A binder for this DUF2116 family Zn-ribbon domain-containing protein from Prolixibacteraceae faces a mixed surface. The site's strands and loops place aromatic and aliphatic side chains, which tend to seek cover from water, among charged ones, which need water or a polar partner.

Target sequence: MEARKCMECGEPLRGRADQKFCNDLCRNAYNNNKLGKSSNYMRKINRLLKKNHAILRELNPQDKTTAFRSTLEKHGFEFDYHTHLYTTRSGRIYYFVYDQGYSELDNNKFVLVKKEDIL

Starting binder, a 91-residue minibinder: SSELVERLIRFAREYGEGEEEAVRTLERAFRRASSERLSELLSAVDAASDEQRREALREFADVAEMTPGGDSEEDAAFFVEVIADILRGLQ

Predicted starting complex, target first:
Amino acid sequence: MEARKCMECGEPLRGRADQKFCNDLCRNAYNNNKLGKSSNYMRKINRLLKKNHAILRELNPQDKTTAFRSTLEKHGFEFDYHTHLYTTRSGRIYYFVYDQGYSELDNNKFVLVKKEDIL
Amino acid sequence: SSELVERLIRFAREYGEGEEEAVRTLERAFRRASSERLSELLSAVDAASDEQRREALREFADVAEMTPGGDSEEDAAFFVEVIADILRGLQ
């Protein structure tokens, strides 16, 4: 018969069959550690998204412009971090960071756009 | 020059069937953009196939819908640059 163990500390459980933790302390530690790691990861992603949004806002004060890829790179823009995509009727893909969008026109230039009413 | 403008207006009208708002945006832009920008655009148009010209007008229409603008010289430069870049990206 396999011994049941606490999910946090690993000590054998001697209580009811549905018991998962030795006590409230172990349960709270397990849940806090799990939530803490997830929260830190989300905060990191949120910072990258906020940085990207700020860069796009700075480069696009009039709600439409073009920008060189090298300009975005020089500002530290993280192309992999966006909130959603929009695919136009013609099949062109816009990557959005909240209300600020970017789409590649050729290898070295992007169009930057703003859409306020998406959400 | 006025000849560049007229040729580019014909391009927009011929290949922009069904995209009348986008064509009007281009016509306004062509009348305000520098001759240098218009000449660069015409070169991109001449290098493109008929299908690429039609696709460029469709893609431009989507950009114009997302970036409505007025009649400033900055807007004209933006719209002329965008259609030219779309054409070059299709080639």

Every structure here is a model, and every gain, loss or tie is calculated rather than measured. Mutations are always in the binder, and each design is built on and compared with the running best, initially the starting binder.

What does E17D do, shortening a loop glutamate with no stable contact to the target?

Prediction: The calculation is about indifferent. The aspartate finds no partner either, so the mutation is not kept.

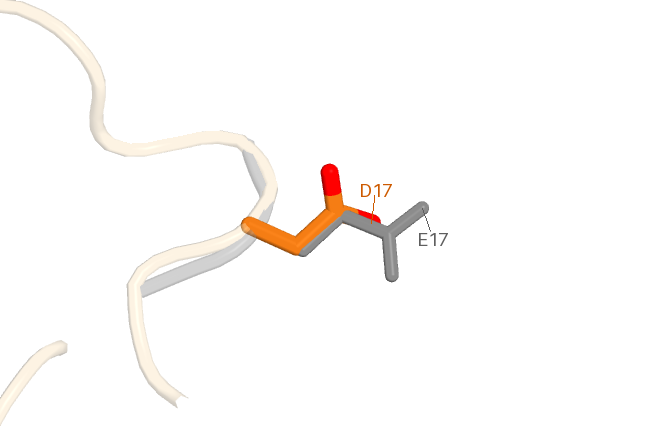
E17D, with no target residue near enough to draw; close-ups show old side chains in gray, new ones in orange and target residues in blue. Throughout, dashed lines are the polar contacts of just the one model drawn; a bond that most other predictions lack is treated as absent in the text.

How does G89E fare, where a helix 5 glycine only grazes target L105 and D106?

Prediction: It is disfavored. Glutamate forms a salt bridge with target R92 and rests on L105, but binder M66 loses target F96. Extra negative charge near the target's E104 and D106 may outweigh the new bridge.

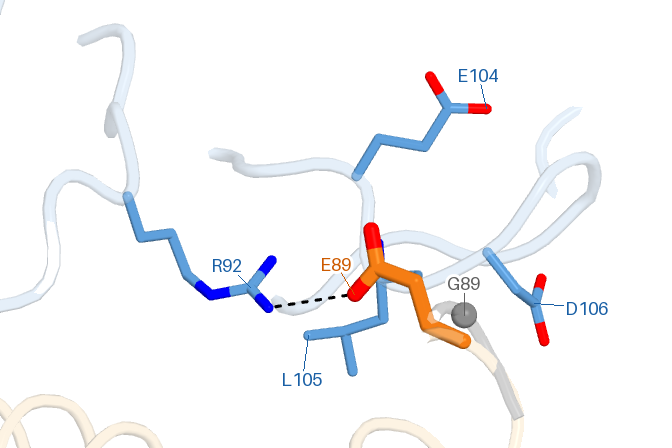
G89E with target R92, E104, L105 and D106.

What about D75N, F78Y and G89T together? Binder D75 pairs with target K64, F78 lies against target K64, T65, T66 and V111, and G89 makes little contact.

Prediction: The calculation strongly disfavors them and yields no reliable binding arrangement. Removing a charge or adding a hydroxyl to a packed ring could be costly, but the causes cannot be separated.

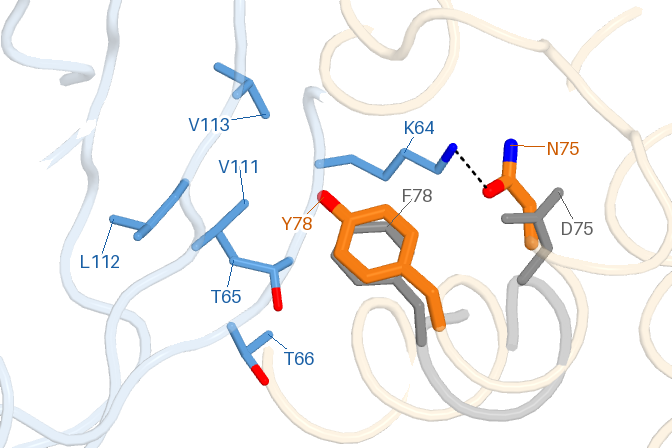
F78Y and D75N with target K64, T65, T66, V111, L112 and V113.

Can F78M alone, a flexible hydrophobic chain, stand in for the ring covering that same patch?

Prediction: It is strongly disfavored, again without a trustworthy model of the complex. Hydrophobicity alone seems insufficient; the patch probably needs phenylalanine's broad, rigid face.

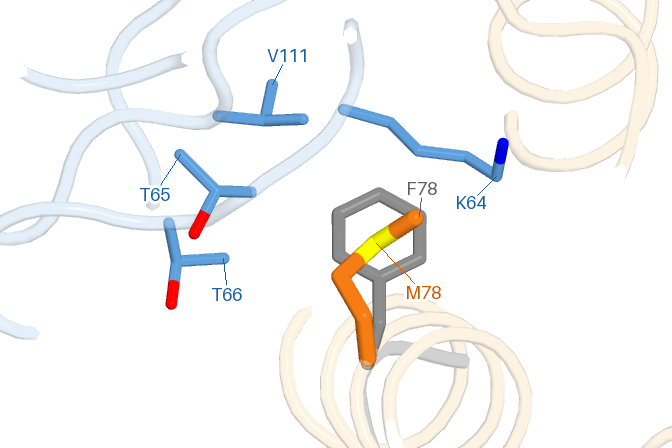
F78M with target K64, T65, T66 and V111.

What follows from G69P, D85S and G89Q? Binder G69 skims target K64, and G89 skims L105 and D106. Binder D85 touches target L105 and bridges to K109, but sits near the like-charged D106.

Prediction: This design is favored and becomes the running best. Binder S85 hydrogen-bonds to target D106, while Q89 bonds to target R92 and the E104 backbone and rests on L105. P69 still only skims K64, but its binder neighbor P68 now packs against target D63 and K64. Less repulsion, new hydrogen bonds and a stiffer loop may all contribute.

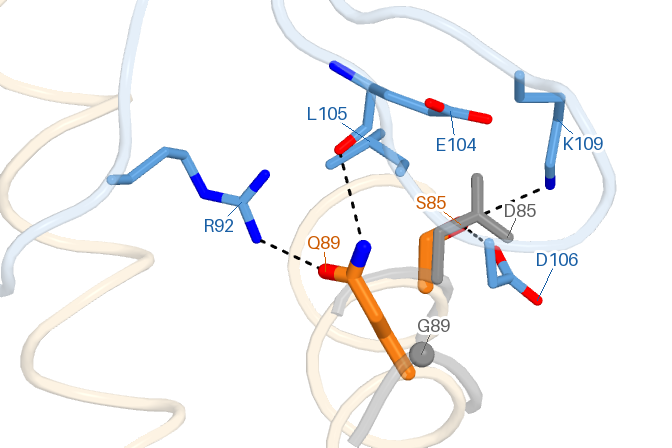
D85S and G89Q with target R92, E104, L105, D106 and K109.

How do R58H, T67W and S85Y compare? Binder R58 brushes target S90, T67 sits against target K64 and V113, and S85 touches target L105 and bonds to D106.

Prediction: They are strongly disfavored. H58 makes no lasting contact, while W67 adds target V111 and the D63 backbone, and Y85 adds K109. However, binder D62 loses its hydrogen bond to target T88, and P68 loses its backbone bond to K64. The large rings may displace their neighbors.

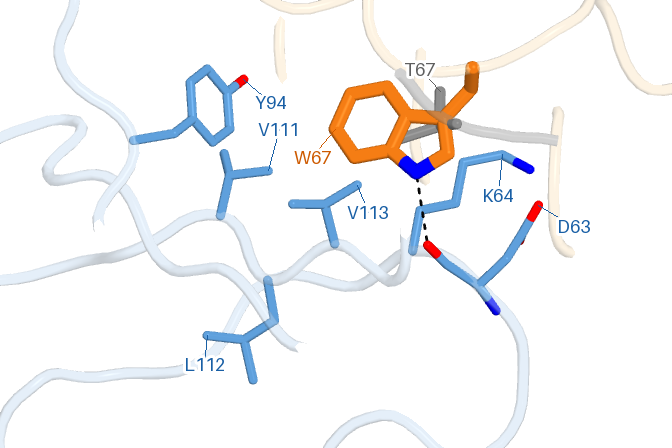
T67W with target D63, K64, Y94, V111, L112 and V113.

Does E55D matter, at a helix 4 residue that just reaches target S90?

Prediction: It is neither favored nor disfavored and is left behind. The shorter acid loses that faint contact, which apparently contributes little.

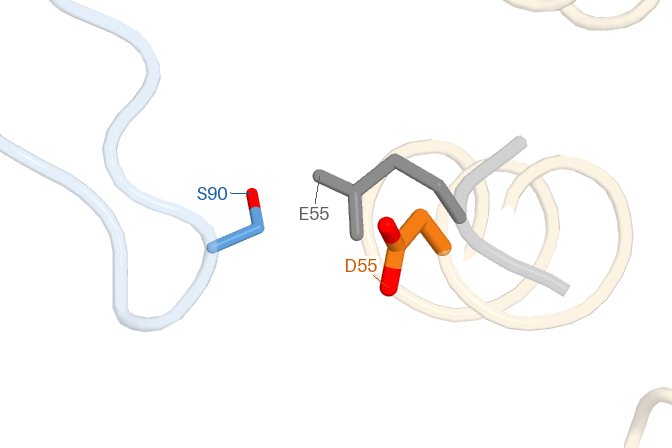
E55D with target S90.

What comes of E19D, I86Y and Q89N? Binder E19 bridges to target R89, I86 lightly touches target R92 and L105, and Q89 bonds to target R92 and E104.

Prediction: The calculation disfavors the set. Y86 bonds to target R92 and packs against it and L105, but D19 loses its bridge, and N89 trades its hydrogen bonds for contact with D106. The shortened side chains may lack the necessary reach.

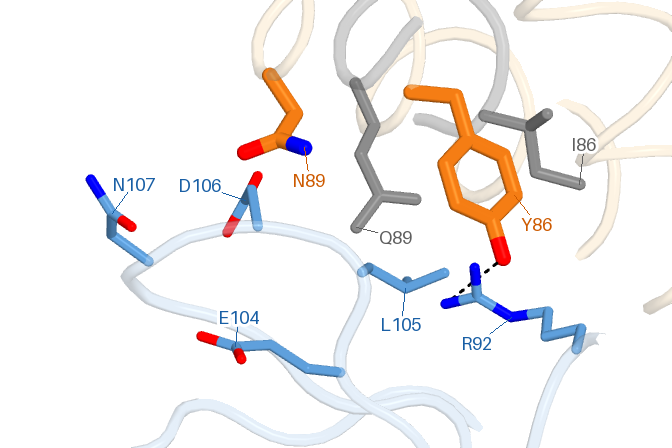
Q89N and I86Y with target R92, E104, L105, D106 and N107.

Now consider E65R, F78Y and F79Y. Binder E65 grazes target R89, F78 covers its patch beside target V111, and F79 leans on target K64. Which way does this go?

Prediction: It is strongly disfavored. Y78 retains the packing and Y79 hydrogen-bonds to K64, but R65 brings positive charge near target R89. That repulsion, or the cost of partly burying hydroxyls, could be responsible.

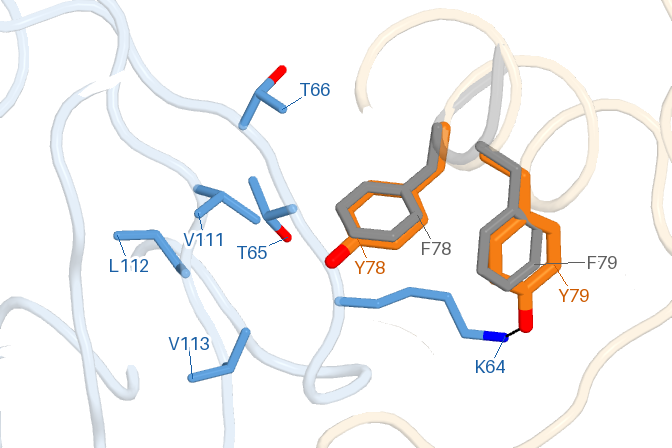
F78Y and F79Y with target K64, T65, T66, V111, L112 and V113.

What happens with V63I, M66F and P68N? Binder V63 skims target Y94 and V111, M66 nestles against target Y86, Y94 and F96, and P68 packs on target D63 and K64.

Prediction: This combination is disfavored. I63 remains marginal, F66 extends to target V113 and K115, and N68 keeps the backbone bond to K64 but loses the packing. Proline's fit or methionine's flexibility may be worth more than the wider contact.

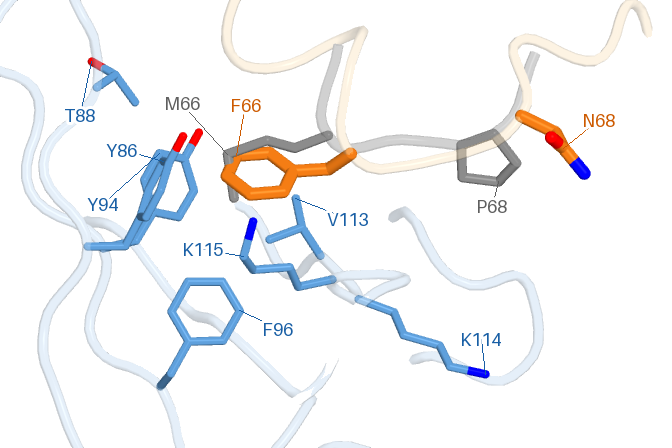
M66F and P68N with target Y86, T88, Y94, F96, V113, K114 and K115.

How about E65N, P68K and R88M? Binder E65 is at the fringe of target R89, P68 sits on target D63 and K64, and R88 bridges to target D106 while lying near K109.

Prediction: The calculation disfavors them. K68 gains a salt bridge to target D63, but N65 and M88 have no stable partners. The new bridge may not repay the loss of the old one and of proline's packing.

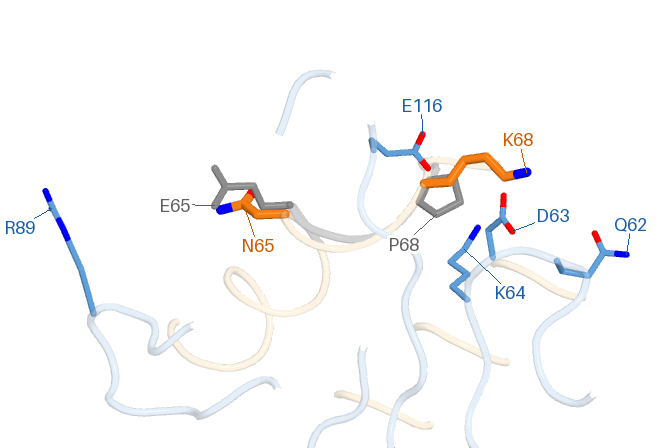
P68K and E65N with target Q62, D63, K64, R89 and E116.

Where do E55N, E74A and E81D lead? Binder E55 brushes target S90, E74 has no regular partner, and E81 rests on target T66 and bridges to K109.

Prediction: They are favored, and all enter the running best. D81 keeps the bridge and hydrogen-bonds to T66, while N55 and A74 make no lasting contact. The shorter acid may fit better, or shedding unpaired charges may help; no mutation can be credited alone.

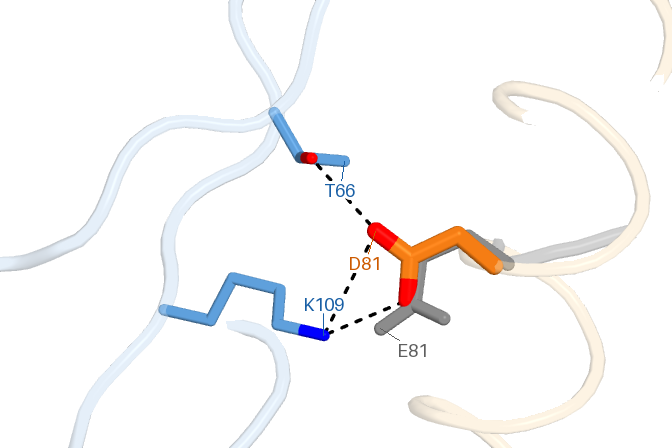
E81D with target T66 and K109.

What is the effect of E59D, shortening the helix 4 acid that pairs with target R92?

Prediction: The calculation favors it, so it joins the running best. The bridge survives, binder M66 gains contact with target F96, and binder T67 loses target V113. A shorter link may seat the helix slightly differently.

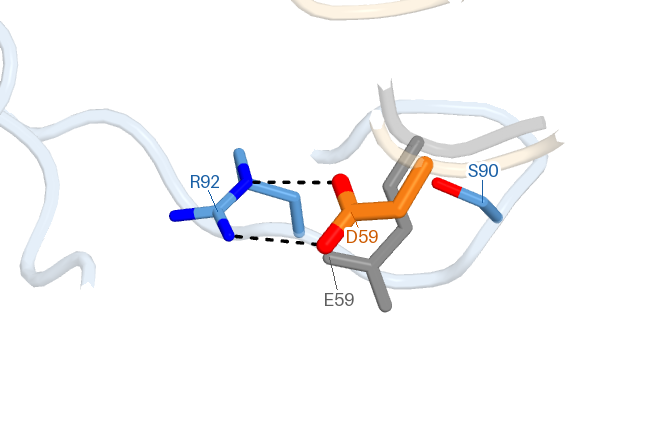
E59D with target S90 and R92.

And E6R, D59E and Q89G? Binder E6 has no target partner, D59 bridges to target R92, and Q89 now lies against target L105 and D106.

Prediction: The calculation shows no clear preference, and the running best stands. R6 has no partner, E59 keeps the bridge, G89 makes scant contact, and binder M66 loses target F96. The contacts do not explain the tie, which cautions against treating D59 or Q89 as essential.

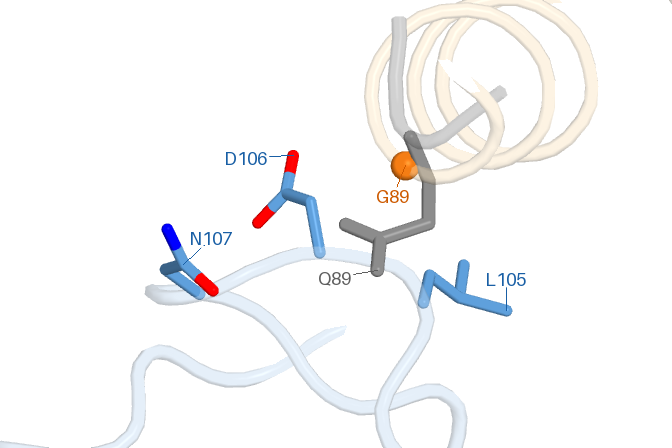
Q89G with target L105, D106 and N107.

What if D75G removes the side chain that packs and pairs with target K64?

Prediction: It is strongly disfavored. The bridge disappears, and binder D62 loses its hydrogen bonds to target T88 and S90. D75 probably helps position the whole binder, though glycine may also loosen helix 5.

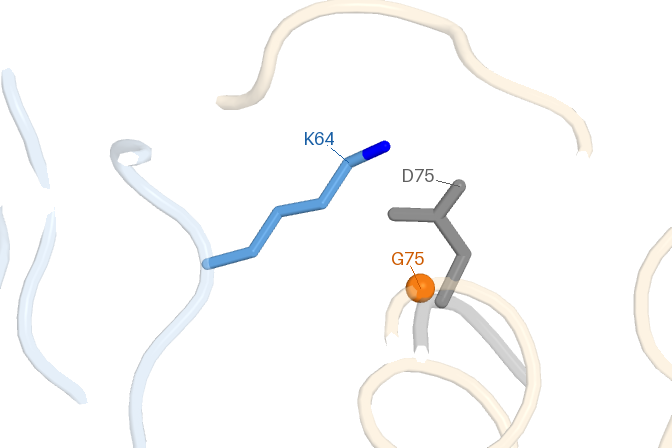
D75G with target K64.

How do V82E, S85D and Q89A fare? All three original residues touch target L105; binder S85 now also bonds to target K109, and Q89 contacts D106.

Prediction: The calculation strongly disfavors them, leaving no dependable complex. Placing acids against a leucine and near target D106 is a plausible cause.

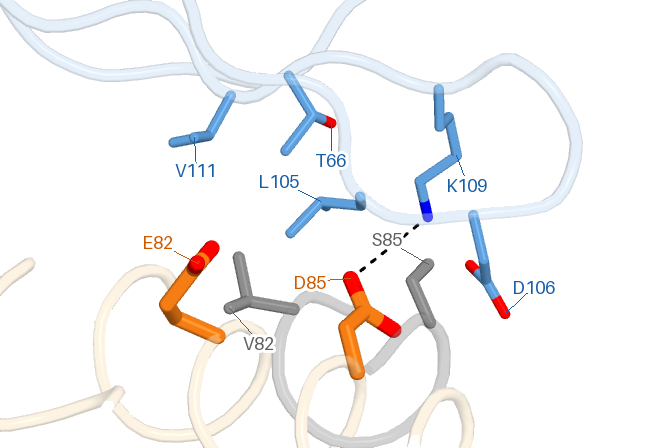
S85D and V82E with target T66, L105, D106, K109 and V111.

What results from R58M, F78Y and F79M? Binder R58 skims target S90, F78 spans target K64, T65, T66 and V111, and F79 flanks K64.

Prediction: This design is strongly disfavored. M58 stays peripheral, Y78 loses T66, M79 leaves K64, and binder P68 loses its hold on target D63 and K64. The packing around that lysine seems to have loosened.

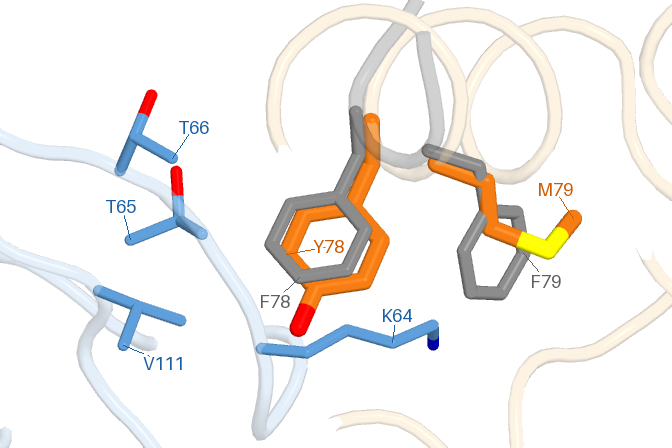
F78Y and F79M with target K64, T65, T66 and V111.

Does P69T make a difference, where the loop proline hardly meets target K64?

Prediction: It is disfavored. Threonine makes equally little contact, but binder D62 loses its bonds to target T88 and S90. Proline probably acts indirectly, by holding the loop's shape.

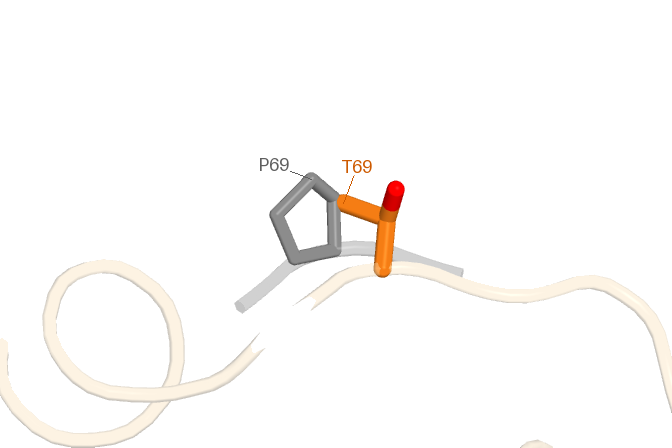
P69T, with no target residue near enough to draw.

What about P69T with S85A and R88L? Binder P69 grazes target K64, S85 touches target L105 and bonds to K109, and R88 now lies near that like-charged lysine.

Prediction: The trio is strongly disfavored. T69 remains marginal, A85 keeps L105 but loses the hydrogen bond, and L88 has no stable contact. The setback exceeds that of P69T alone, suggesting that polarity at 85 or 88 is useful.

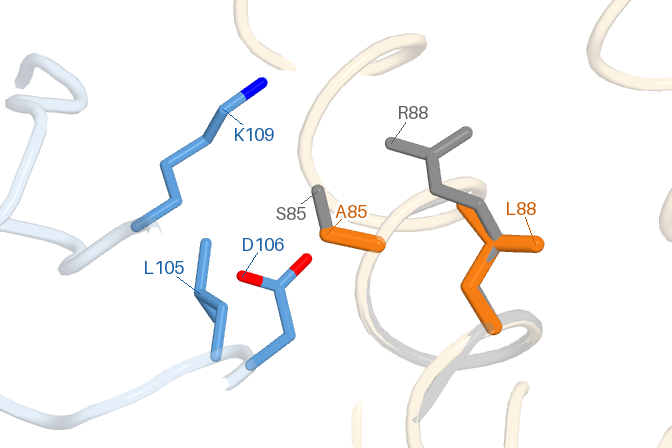
S85A and R88L with target L105, D106 and K109.

The overall best carries E55N, E59D, G69P, E74A, E81D, D85S and G89Q. The calculation strongly favors it over the start and models its interface with confidence.

Final binder: SSELVERLIRFAREYGEGEEEAVRTLERAFRRASSERLSELLSAVDAASDEQRRNALRDFADVAEMTPPGDSEADAAFFVDVIASILRQLQ

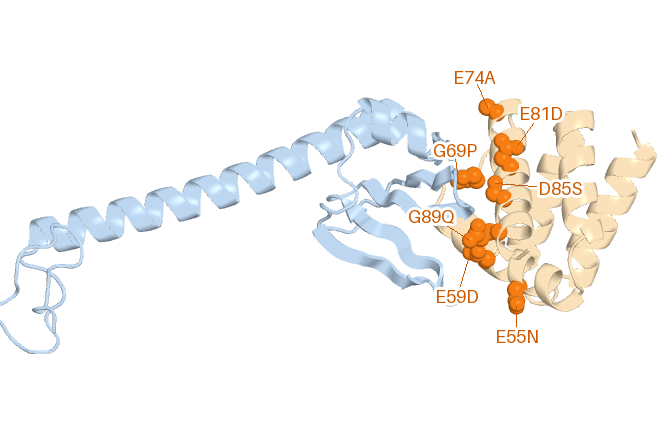
The final complex, with the target pale blue, the binder pale orange and side chains that differ from the start as orange spheres.

The predictions favor a binder that surrounds target K64, with phenylalanine at 78, aspartate at 75, and F79 and P68 alongside. They favor proline at 69 to shape the loop, and retain M66 against target Y86, Y94 and F96. On helix 4, an acid at 59, with some preference for aspartate, pairs with target R92, while D62 bonds to target T88 and S90. On helix 5, V82 and small, neutral, polar S85 meet target L105. D81 and Q89 belong to favored combinations, though D81's contacts do not persist in the final model.

The predictions argue against methionine at 78, glycine at 75, threonine at 69 and glutamate at 89. Tyrosine at 78, bulky rings at 67 and 85, and added acids at 82 and 85 also look unpromising, though each is tested only in combination. Extra contacts tend not to pay when they disturb those around target K64 and T88.